Biochemist: The target is the flagellar assembly protein FliW from Micrococcales: MSAALTFLTPPPGLEPLLDFTLDDIAGAAGVYSLQSAADDRIRLFVLDAGVFLPEYSPEISDVQGSALDLTTGEDAMVLVVANPGGDGTTVNLLAPIVVNSTTGRCVQVILDDQAWSMHERLTPQH

The starting design is a 66-residue minibinder: GKSIKENIEENKKIIKELMKKDPEFAEYVKKYLKEKGGKIKTFKDKRLAAASLMNYYNALVNRYLR

Modelled complex:
């Protein structure tokens, strides 16, 4: 499954990239690659927070929700950038990507008034 | 948990450790700070900088995975 995502503003550090493709990673529900359409060197590994982090409750501003045309919380998909290191996977909870799942418009939000970890280790359940 | 200030200091340590592991990332961080370091003053600025550097690092590492 492949979906087009268009950022309202470039993700921090990846300026001026706006257009990305979100692709399933085979055999892993809720796990995706986020590949820049314009720069094939730029690819992020992202996780659906609703699947992997049920306790994660980021607060986004009314302005950001309006800019994404979010009508309910159910229209929003929250993705977190992952690093699949040799000692296990870590995720960035400080800067989630909030997606309008209907339109594919998204923004990476920096939760600057909250103390979420930039480098949170996923706890294996195995 | 952690305060915002403690979180920011932890993020700096993470960036420094990643710089030790990856010379290309270390060069990017040095260039980033040369260009933008004078503008990194508030907690918000520091969090933006950390997010920017982590995105770049993650994009470099993941571009060769599958």

How does it sit?

Structural biologist: Its third helix lies across FliW's strands and the loop around Pro12, while its first helix meets FliW's stretch from Asp113 to His119. Every structure and outcome here is computed, with no experiment to confirm it.

Biochemist: What does p.Ile14Asn/p.Asn62Tyr/p.Arg63Tyr do to the binder?

Structural biologist: Ile14 touches FliW's Met118 and His119, Asn62 its Arg43 and Phe45, and Arg63 its like-charged Arg41. The variant is predicted to bind more weakly. Tyr62 gains a hydrogen bond to FliW's Ser33 and Tyr63 removes the charge conflict, but binder positions 14 and 15 lose Met118, which may cost more.

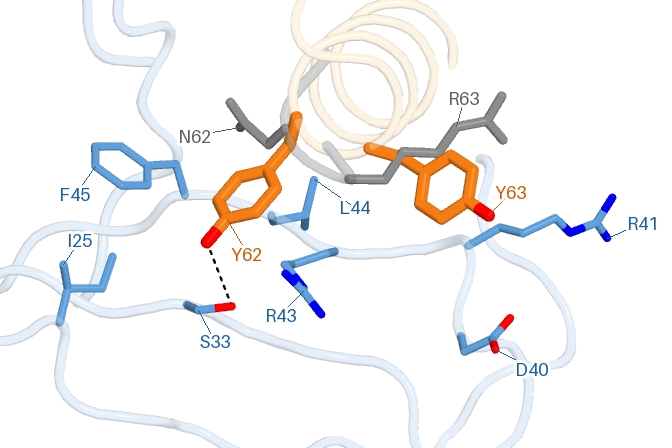
The p.Asn62Tyr/p.Arg63Tyr site near FliW's Arg41, Arg43 and Phe45, with old side chains gray, new ones orange and target residues blue. In every panel, a dashed line is a polar contact in that particular model; the text follows the consensus of the predictions, so the two can differ.

Biochemist: And p.Asn7Lys/p.Arg47Tyr/p.Asn55Lys?

Structural biologist: All replace hydrogen-bonding residues: Asn7 bonds to FliW's Trp116 backbone, Arg47 to its Asp112 and Gln114 backbone, and Asn55 to its Pro12 backbone and Gln108. Predicted affinity falls sharply, and no reliable complex emerges. Lysine may be unable to reproduce the asparagines' bonds, though no substitution is isolated.

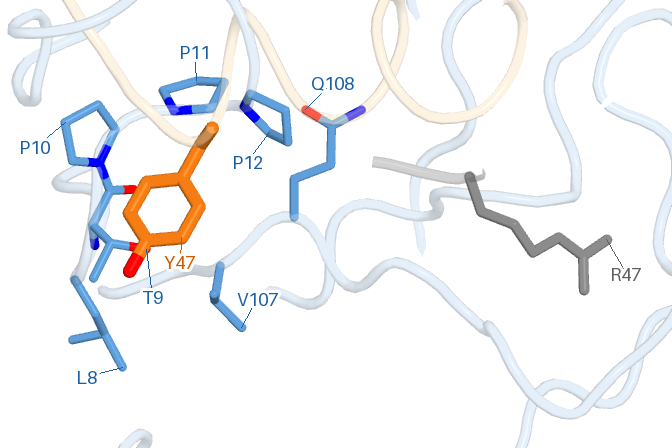
The p.Arg47Tyr substitution, laid onto the earlier pose, near FliW's Pro11, Pro12 and Gln108.

Biochemist: What about p.Ile15Leu?

Structural biologist: Ile15, in the first helix, rests against FliW's Met118. Computed binding is about the same. Leucine keeps that contact, so either hydrophobic shape seems to serve. The starting design remains the running best.

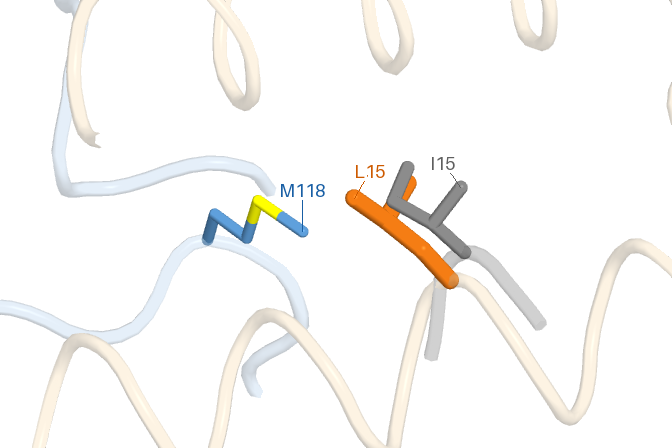
The p.Ile15Leu substitution beside FliW's Met118.

Biochemist: How does p.Arg47Gln fare?

Structural biologist: Besides its hydrogen bonds, Arg47 leans on FliW's Leu94 and Asp112. The variant comes out ahead in the prediction and becomes the running best. Gln47 keeps only the Asp112 contact, so the contacts don't explain the gain. Perhaps a shorter, neutral side chain fits more easily.

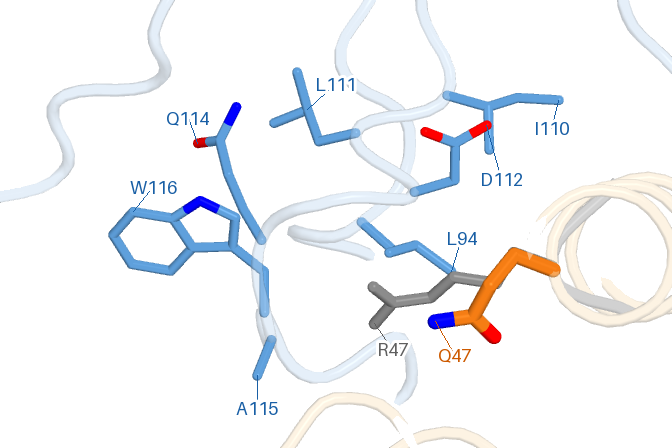
The p.Arg47Gln substitution near FliW's Leu94, Asp112 and Gln114.

Biochemist: And p.Ser3Asn?

Structural biologist: Ser3, just before the first helix, grazes FliW's Ala115. Predicted affinity is essentially unchanged. Asparagine is just as peripheral, and serine stays.

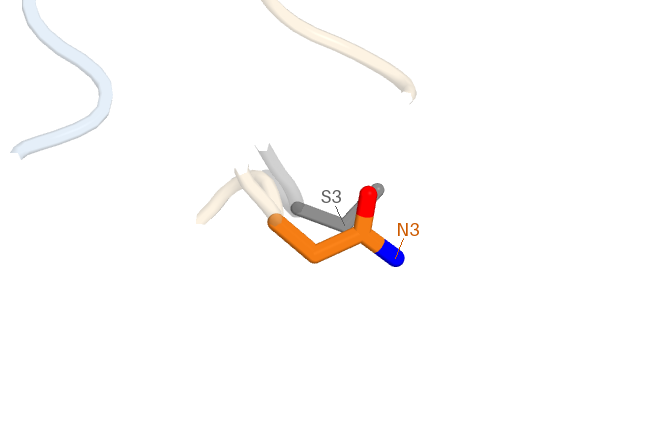
The p.Ser3Asn substitution, with no target residue close enough to draw.

Biochemist: What happens with p.Ser52Pro?

Structural biologist: Ser52, in the third helix, sits against FliW's Pro12. The variant is a far poorer predicted binder and cannot be placed with confidence. Proline lacks the backbone NH that a helix needs, so it probably distorts the main binding helix.

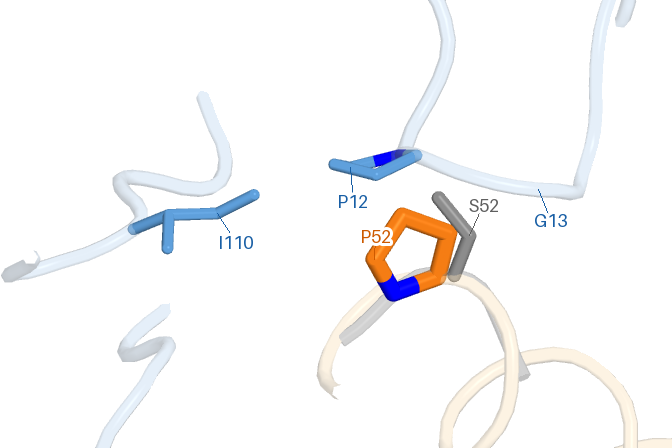
The p.Ser52Pro substitution near FliW's Pro12, Gly13 and Ile110.

Biochemist: And p.Asn7Phe/p.Ala50Pro?

Structural biologist: Asn7 touches FliW's Ala115 and bonds to its Trp116 backbone, while Ala50 meets its Met118. Computed binding goes down steeply, again without a dependable arrangement. A helix-breaking proline, the loss of the amide, or both could be responsible.

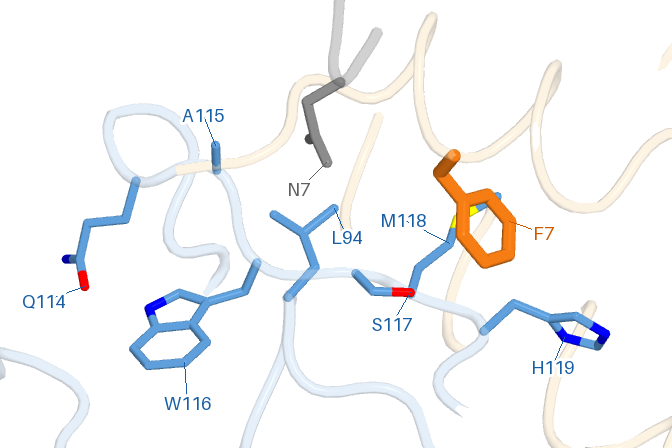
The p.Asn7Phe substitution, laid onto the earlier pose, near FliW's Ala115 and Trp116.

Biochemist: What does p.Ser52Tyr do?

Structural biologist: It puts a large ring where serine meets FliW's Pro12. The variant is predicted to bind more weakly. Tyr52 touches FliW's Pro12 and Gly13 and bonds to its Glu15, but the binder's Leu48 loses Pro12. This spot seems to need a small residue that leaves the helix undisturbed.

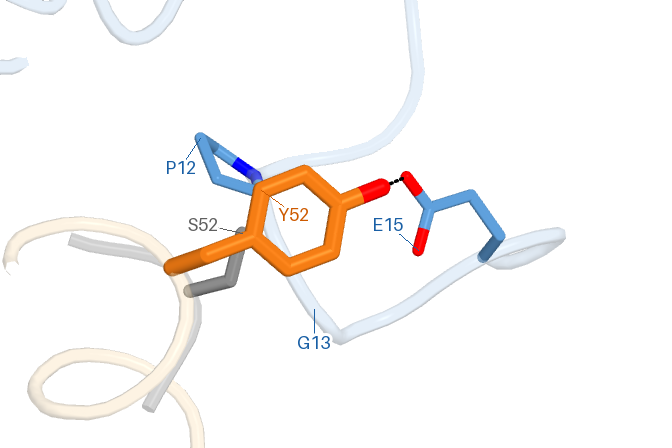
The p.Ser52Tyr substitution beside FliW's Pro12, Gly13 and Glu15.

Biochemist: How about p.Tyr28Phe/p.Ala51Leu/p.Val61Arg?

Structural biologist: Tyr28 brushes FliW's Gly13, Ala51 touches its Ile110, and Val61 its Arg41. Predicted affinity rises, and all are carried forward. Leu51 reaches FliW's Pro12, Ala95, Gln108 and Ile110, apparently filling a largely hydrophobic hollow. Arg61 hydrogen-bonds to FliW's Asn83 and Pro84 backbone, while Phe28 stays marginal. Either new set of contacts could explain the gain.

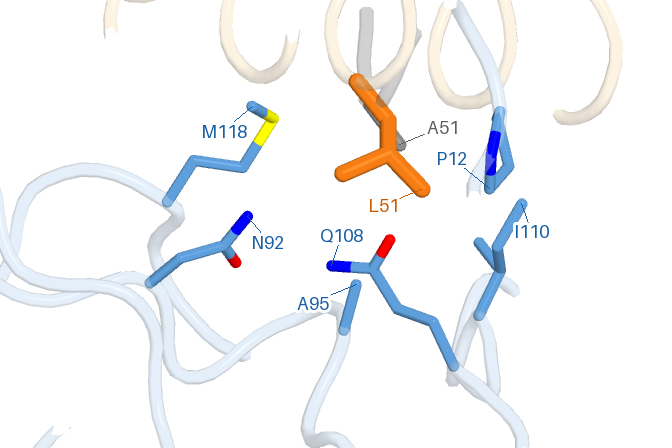
The p.Ala51Leu substitution among FliW's Pro12, Ala95, Gln108 and Ile110.

Biochemist: And p.Ile4Leu/p.Asn11Asp?

Structural biologist: Ile4 lies against FliW's Asp113, Gln114 and Ala115, and Asn11 now bonds to its His119. The variant is a better predicted binder and becomes the running best. Leu4 only skims Ala115, Asp11 keeps the histidine bond, and the binder's Lys44 forms a salt bridge with FliW's Asp112. A carboxylate may be a stronger partner for histidine, though the substitutions come together.

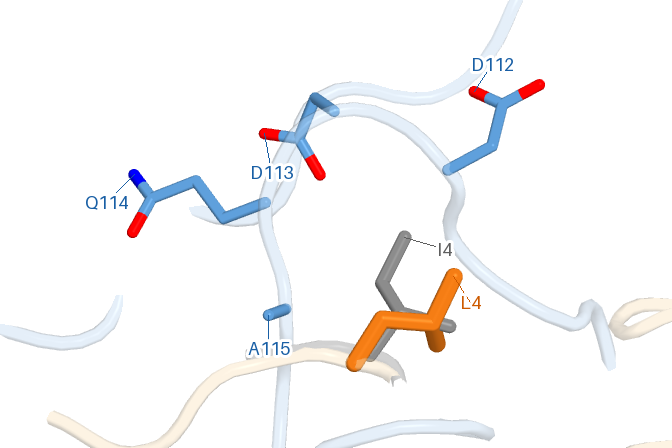
The p.Ile4Leu substitution near FliW's Asp113, Gln114 and Ala115.

Biochemist: What about p.Lys30Arg?

Structural biologist: Lys30, in the second helix, has no lasting contact with FliW. The variant comes out level in the prediction. Arginine keeps the charge and makes no steady contact either, so lysine stays.

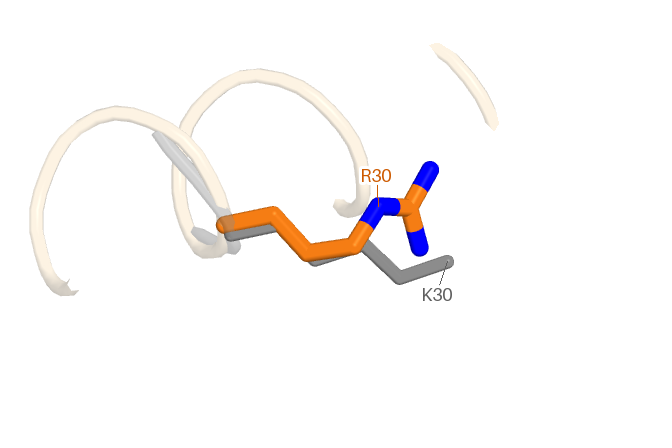
The p.Lys30Arg substitution, with no target residue within drawing range.

Biochemist: And p.Leu4Ile/p.Asp22His?

Structural biologist: Leu4 grazes FliW's Ala115, and Asp22 sits in a loop without steady target contact. Computed binding holds about steady, so neither is kept. Ile4 regains FliW's Asp113 through Ala115 to no evident benefit, and His22 stays out of contact. That hints that Asp11 mattered more than Leu4 in their shared round.

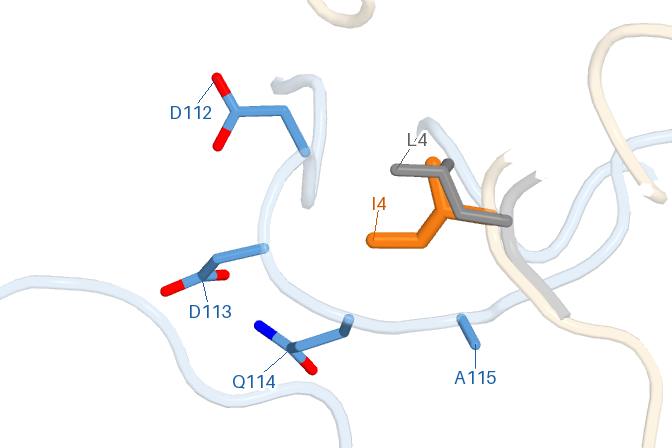
The p.Leu4Ile substitution near FliW's Asp113, Gln114 and Ala115.

Biochemist: How does p.Asn7Phe/p.Leu48Gln do?

Structural biologist: Asn7 bonds to the backbone of FliW's Ala115 and Trp116, and Leu48 covers its Pro12 and Ile110. The variant is predicted to bind far more weakly. Phe7 lies along FliW's Ala115 to Ser117 without those bonds, and Gln48 puts a polar amide against leucine's hydrophobic partners. The contacts persist, but their chemistry probably suits both sites less well.

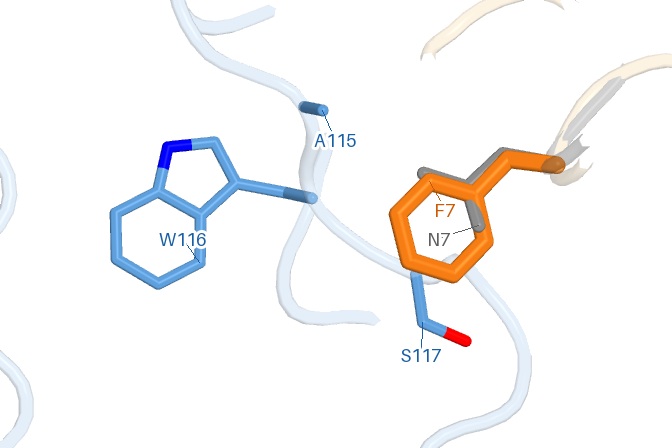
The p.Asn7Phe substitution beside FliW's Ala115, Trp116 and Ser117.

Biochemist: And p.Leu4Val/p.Asn58Lys?

Structural biologist: Leu4 skims FliW's Ala115, and Asn58 lightly touches its Arg43, Leu44, Val81 and Asn83. Predicted affinity falls. Val4 meets Ala115 and Lys58 meets Asn83, while the binder's Asn55 loses FliW's Leu14. The longer, charged lysine may unsettle the helix's fit, but it isn't tested alone.

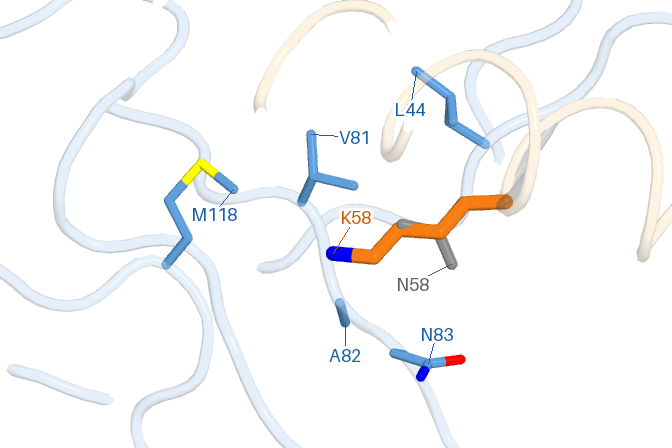
The p.Asn58Lys substitution near FliW's Leu44, Val81 and Asn83.

Biochemist: What of p.Phe28Tyr/p.Lys39Glu/p.Arg66Gln?

Structural biologist: Phe28 brushes FliW's Gly13, Lys39 has no steady partner, and the terminal Arg66 bonds to FliW's Asp40 backbone. The variant comes out behind in the prediction. Tyr28 and Glu39 add no contacts, and Gln66 merely grazes FliW's Arg43. The lost hydrogen bond is a plausible cause, as is reduced positive charge facing an acidic target.

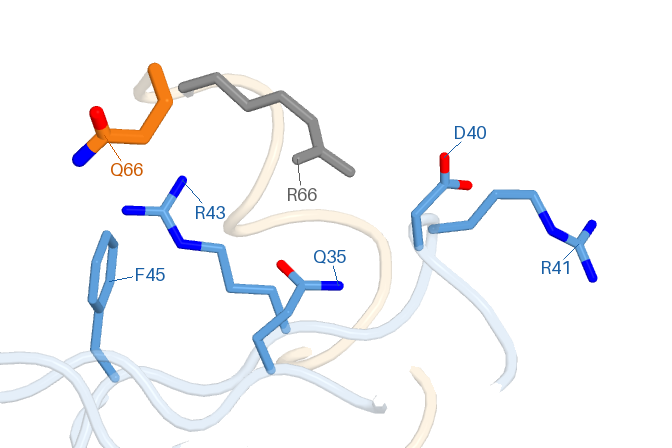
The p.Arg66Gln substitution near FliW's Asp40, Arg41 and Arg43.

Biochemist: And p.Leu51Trp/p.Arg66Tyr?

Structural biologist: Leu51 nestles among FliW's Pro12, Ala95, Gln108, Ile110 and Met118, and Arg66 holds its Asp40 backbone. Computed binding drops a long way, with no trustworthy placement. Tryptophan is probably too big for the hollow, although the arginine's loss may contribute.

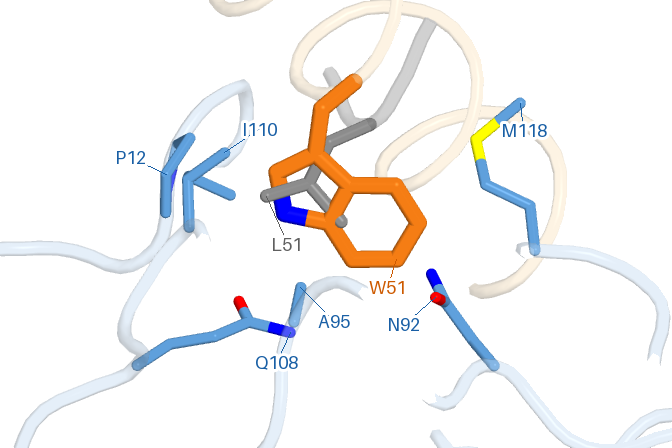
The p.Leu51Trp substitution among FliW's Pro12, Ala95, Gln108 and Ile110.

Biochemist: What does p.Ile14Glu/p.Ser52Asp/p.Arg61Lys do?

Structural biologist: Ile14 touches FliW's His119, Ser52 its Pro12, and Arg61 bonds to its Asn83 and Pro84. The variant is a much poorer predicted binder. Glu14 loses contact, and Lys61 keeps only Asn83. Asp52 bonds to FliW's Gly13 backbone but approaches its like-charged Glu15, and the binder's Leu48 again loses Pro12. These losses probably add up.

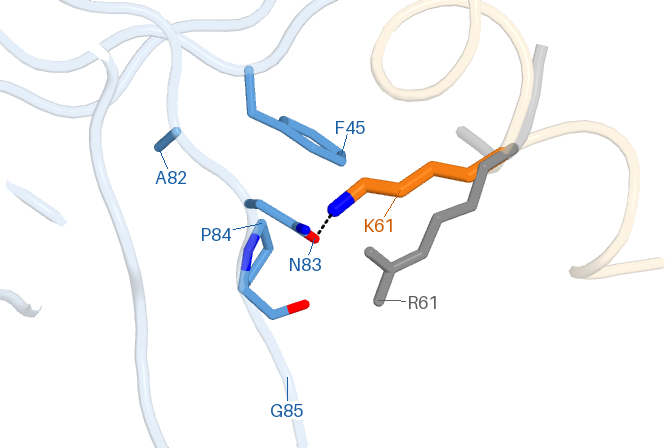
The p.Arg61Lys substitution near FliW's Asn83, Pro84 and Gly85.

Biochemist: And p.Lys2Glu?

Structural biologist: Lys2 only just reaches FliW's Ala115. The variant is predicted to bind more weakly. Glu2 has no steady contact, but so small a loss explains little. Longer-range repulsion from FliW's Asp112 and Asp113 is one possibility.

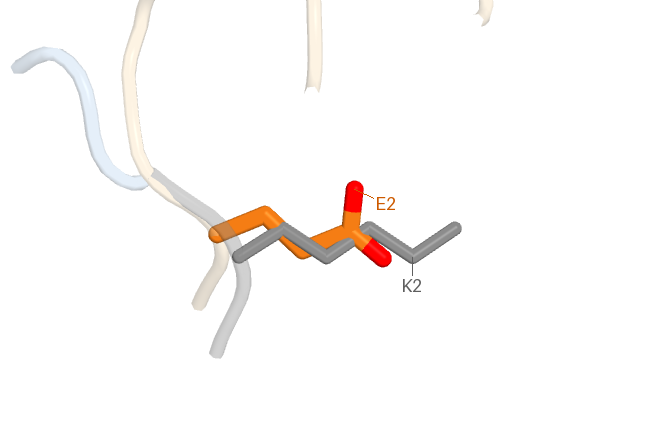
The p.Lys2Glu substitution, with no target residue near enough to draw.

Biochemist: How about p.Met54Leu/p.Arg61Asn/p.Arg66Leu?

Structural biologist: Met54 lies against FliW's Met118 and His119, Arg61 bonds to its Asn83 and Pro84, and Arg66 to its Asp40. Predicted affinity falls. Leu54 keeps only His119, Asn61 makes no steady contact, and Leu66 moves against FliW's Ile25 and Phe45. That hydrophobic contact apparently cannot offset what the longer side chains supplied.

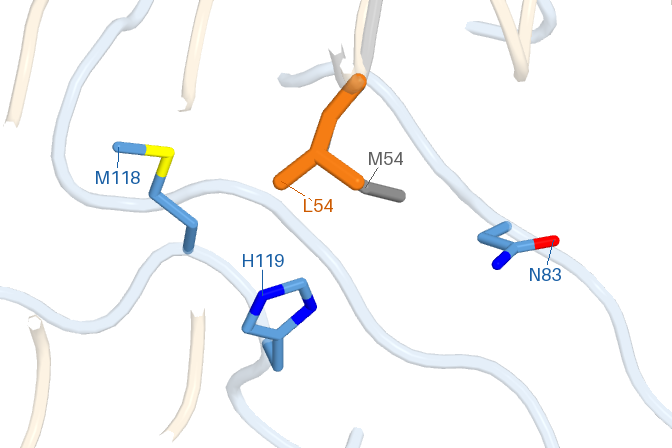
The p.Met54Leu substitution near FliW's Met118 and His119.

Biochemist: Which design is best overall?

Structural biologist: The one carrying p.Ile4Leu/p.Asn11Asp/p.Tyr28Phe/p.Arg47Gln/p.Ala51Leu/p.Val61Arg. It is predicted to bind far more tightly than the start, with a confidently modelled interface.

Its sequence is: GKSLKENIEEDKKIIKELMKKDPEFAEFVKKYLKEKGGKIKTFKDKQLAALSLMNYYNALRNRYLR

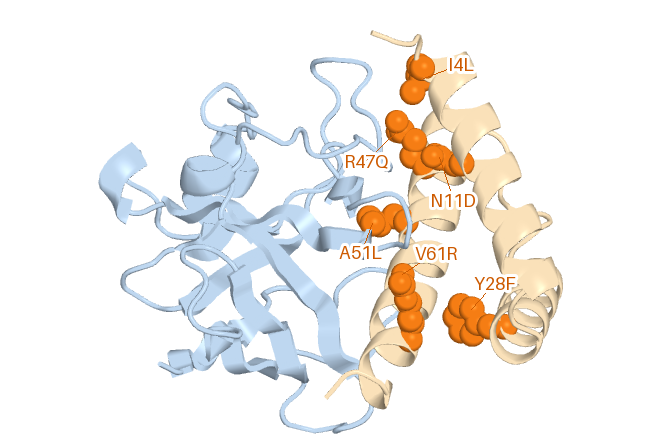
The whole final complex, with FliW pale blue, the binder pale orange and side chains that differ from the start as orange spheres.

Biochemist: So what does FliW want from a binder?

Structural biologist: The predictions favor an unbroken third helix with leucines at 48 and 51 against FliW's Pro12 and Ile110, a small serine at 52, and methionine at 54 against its Met118 and His119. Glutamine is preferred to arginine at 47.

Around that core they favor polar partners: Asn7 for FliW's Ala115 and Trp116 backbone, Asp11 for its His119, Lys44 for its Asp112, Asn55 for its Pro12 and Gln108, Arg61 for its Asn83 and Pro84, and Arg66 for its Asp40. Hydrophobic Ile14 also rests on His119. Many of these preferences are inferred from contacts or grouped substitutions, so they are less certain than those at 47 and 52.

Positions 3, 15 and 30 tolerate conservative swaps. The predictions argue against proline in the third helix, bulky rings at 51 or 52, a polar residue at 48, replacing Asn7, and negative charge at 2 or 52.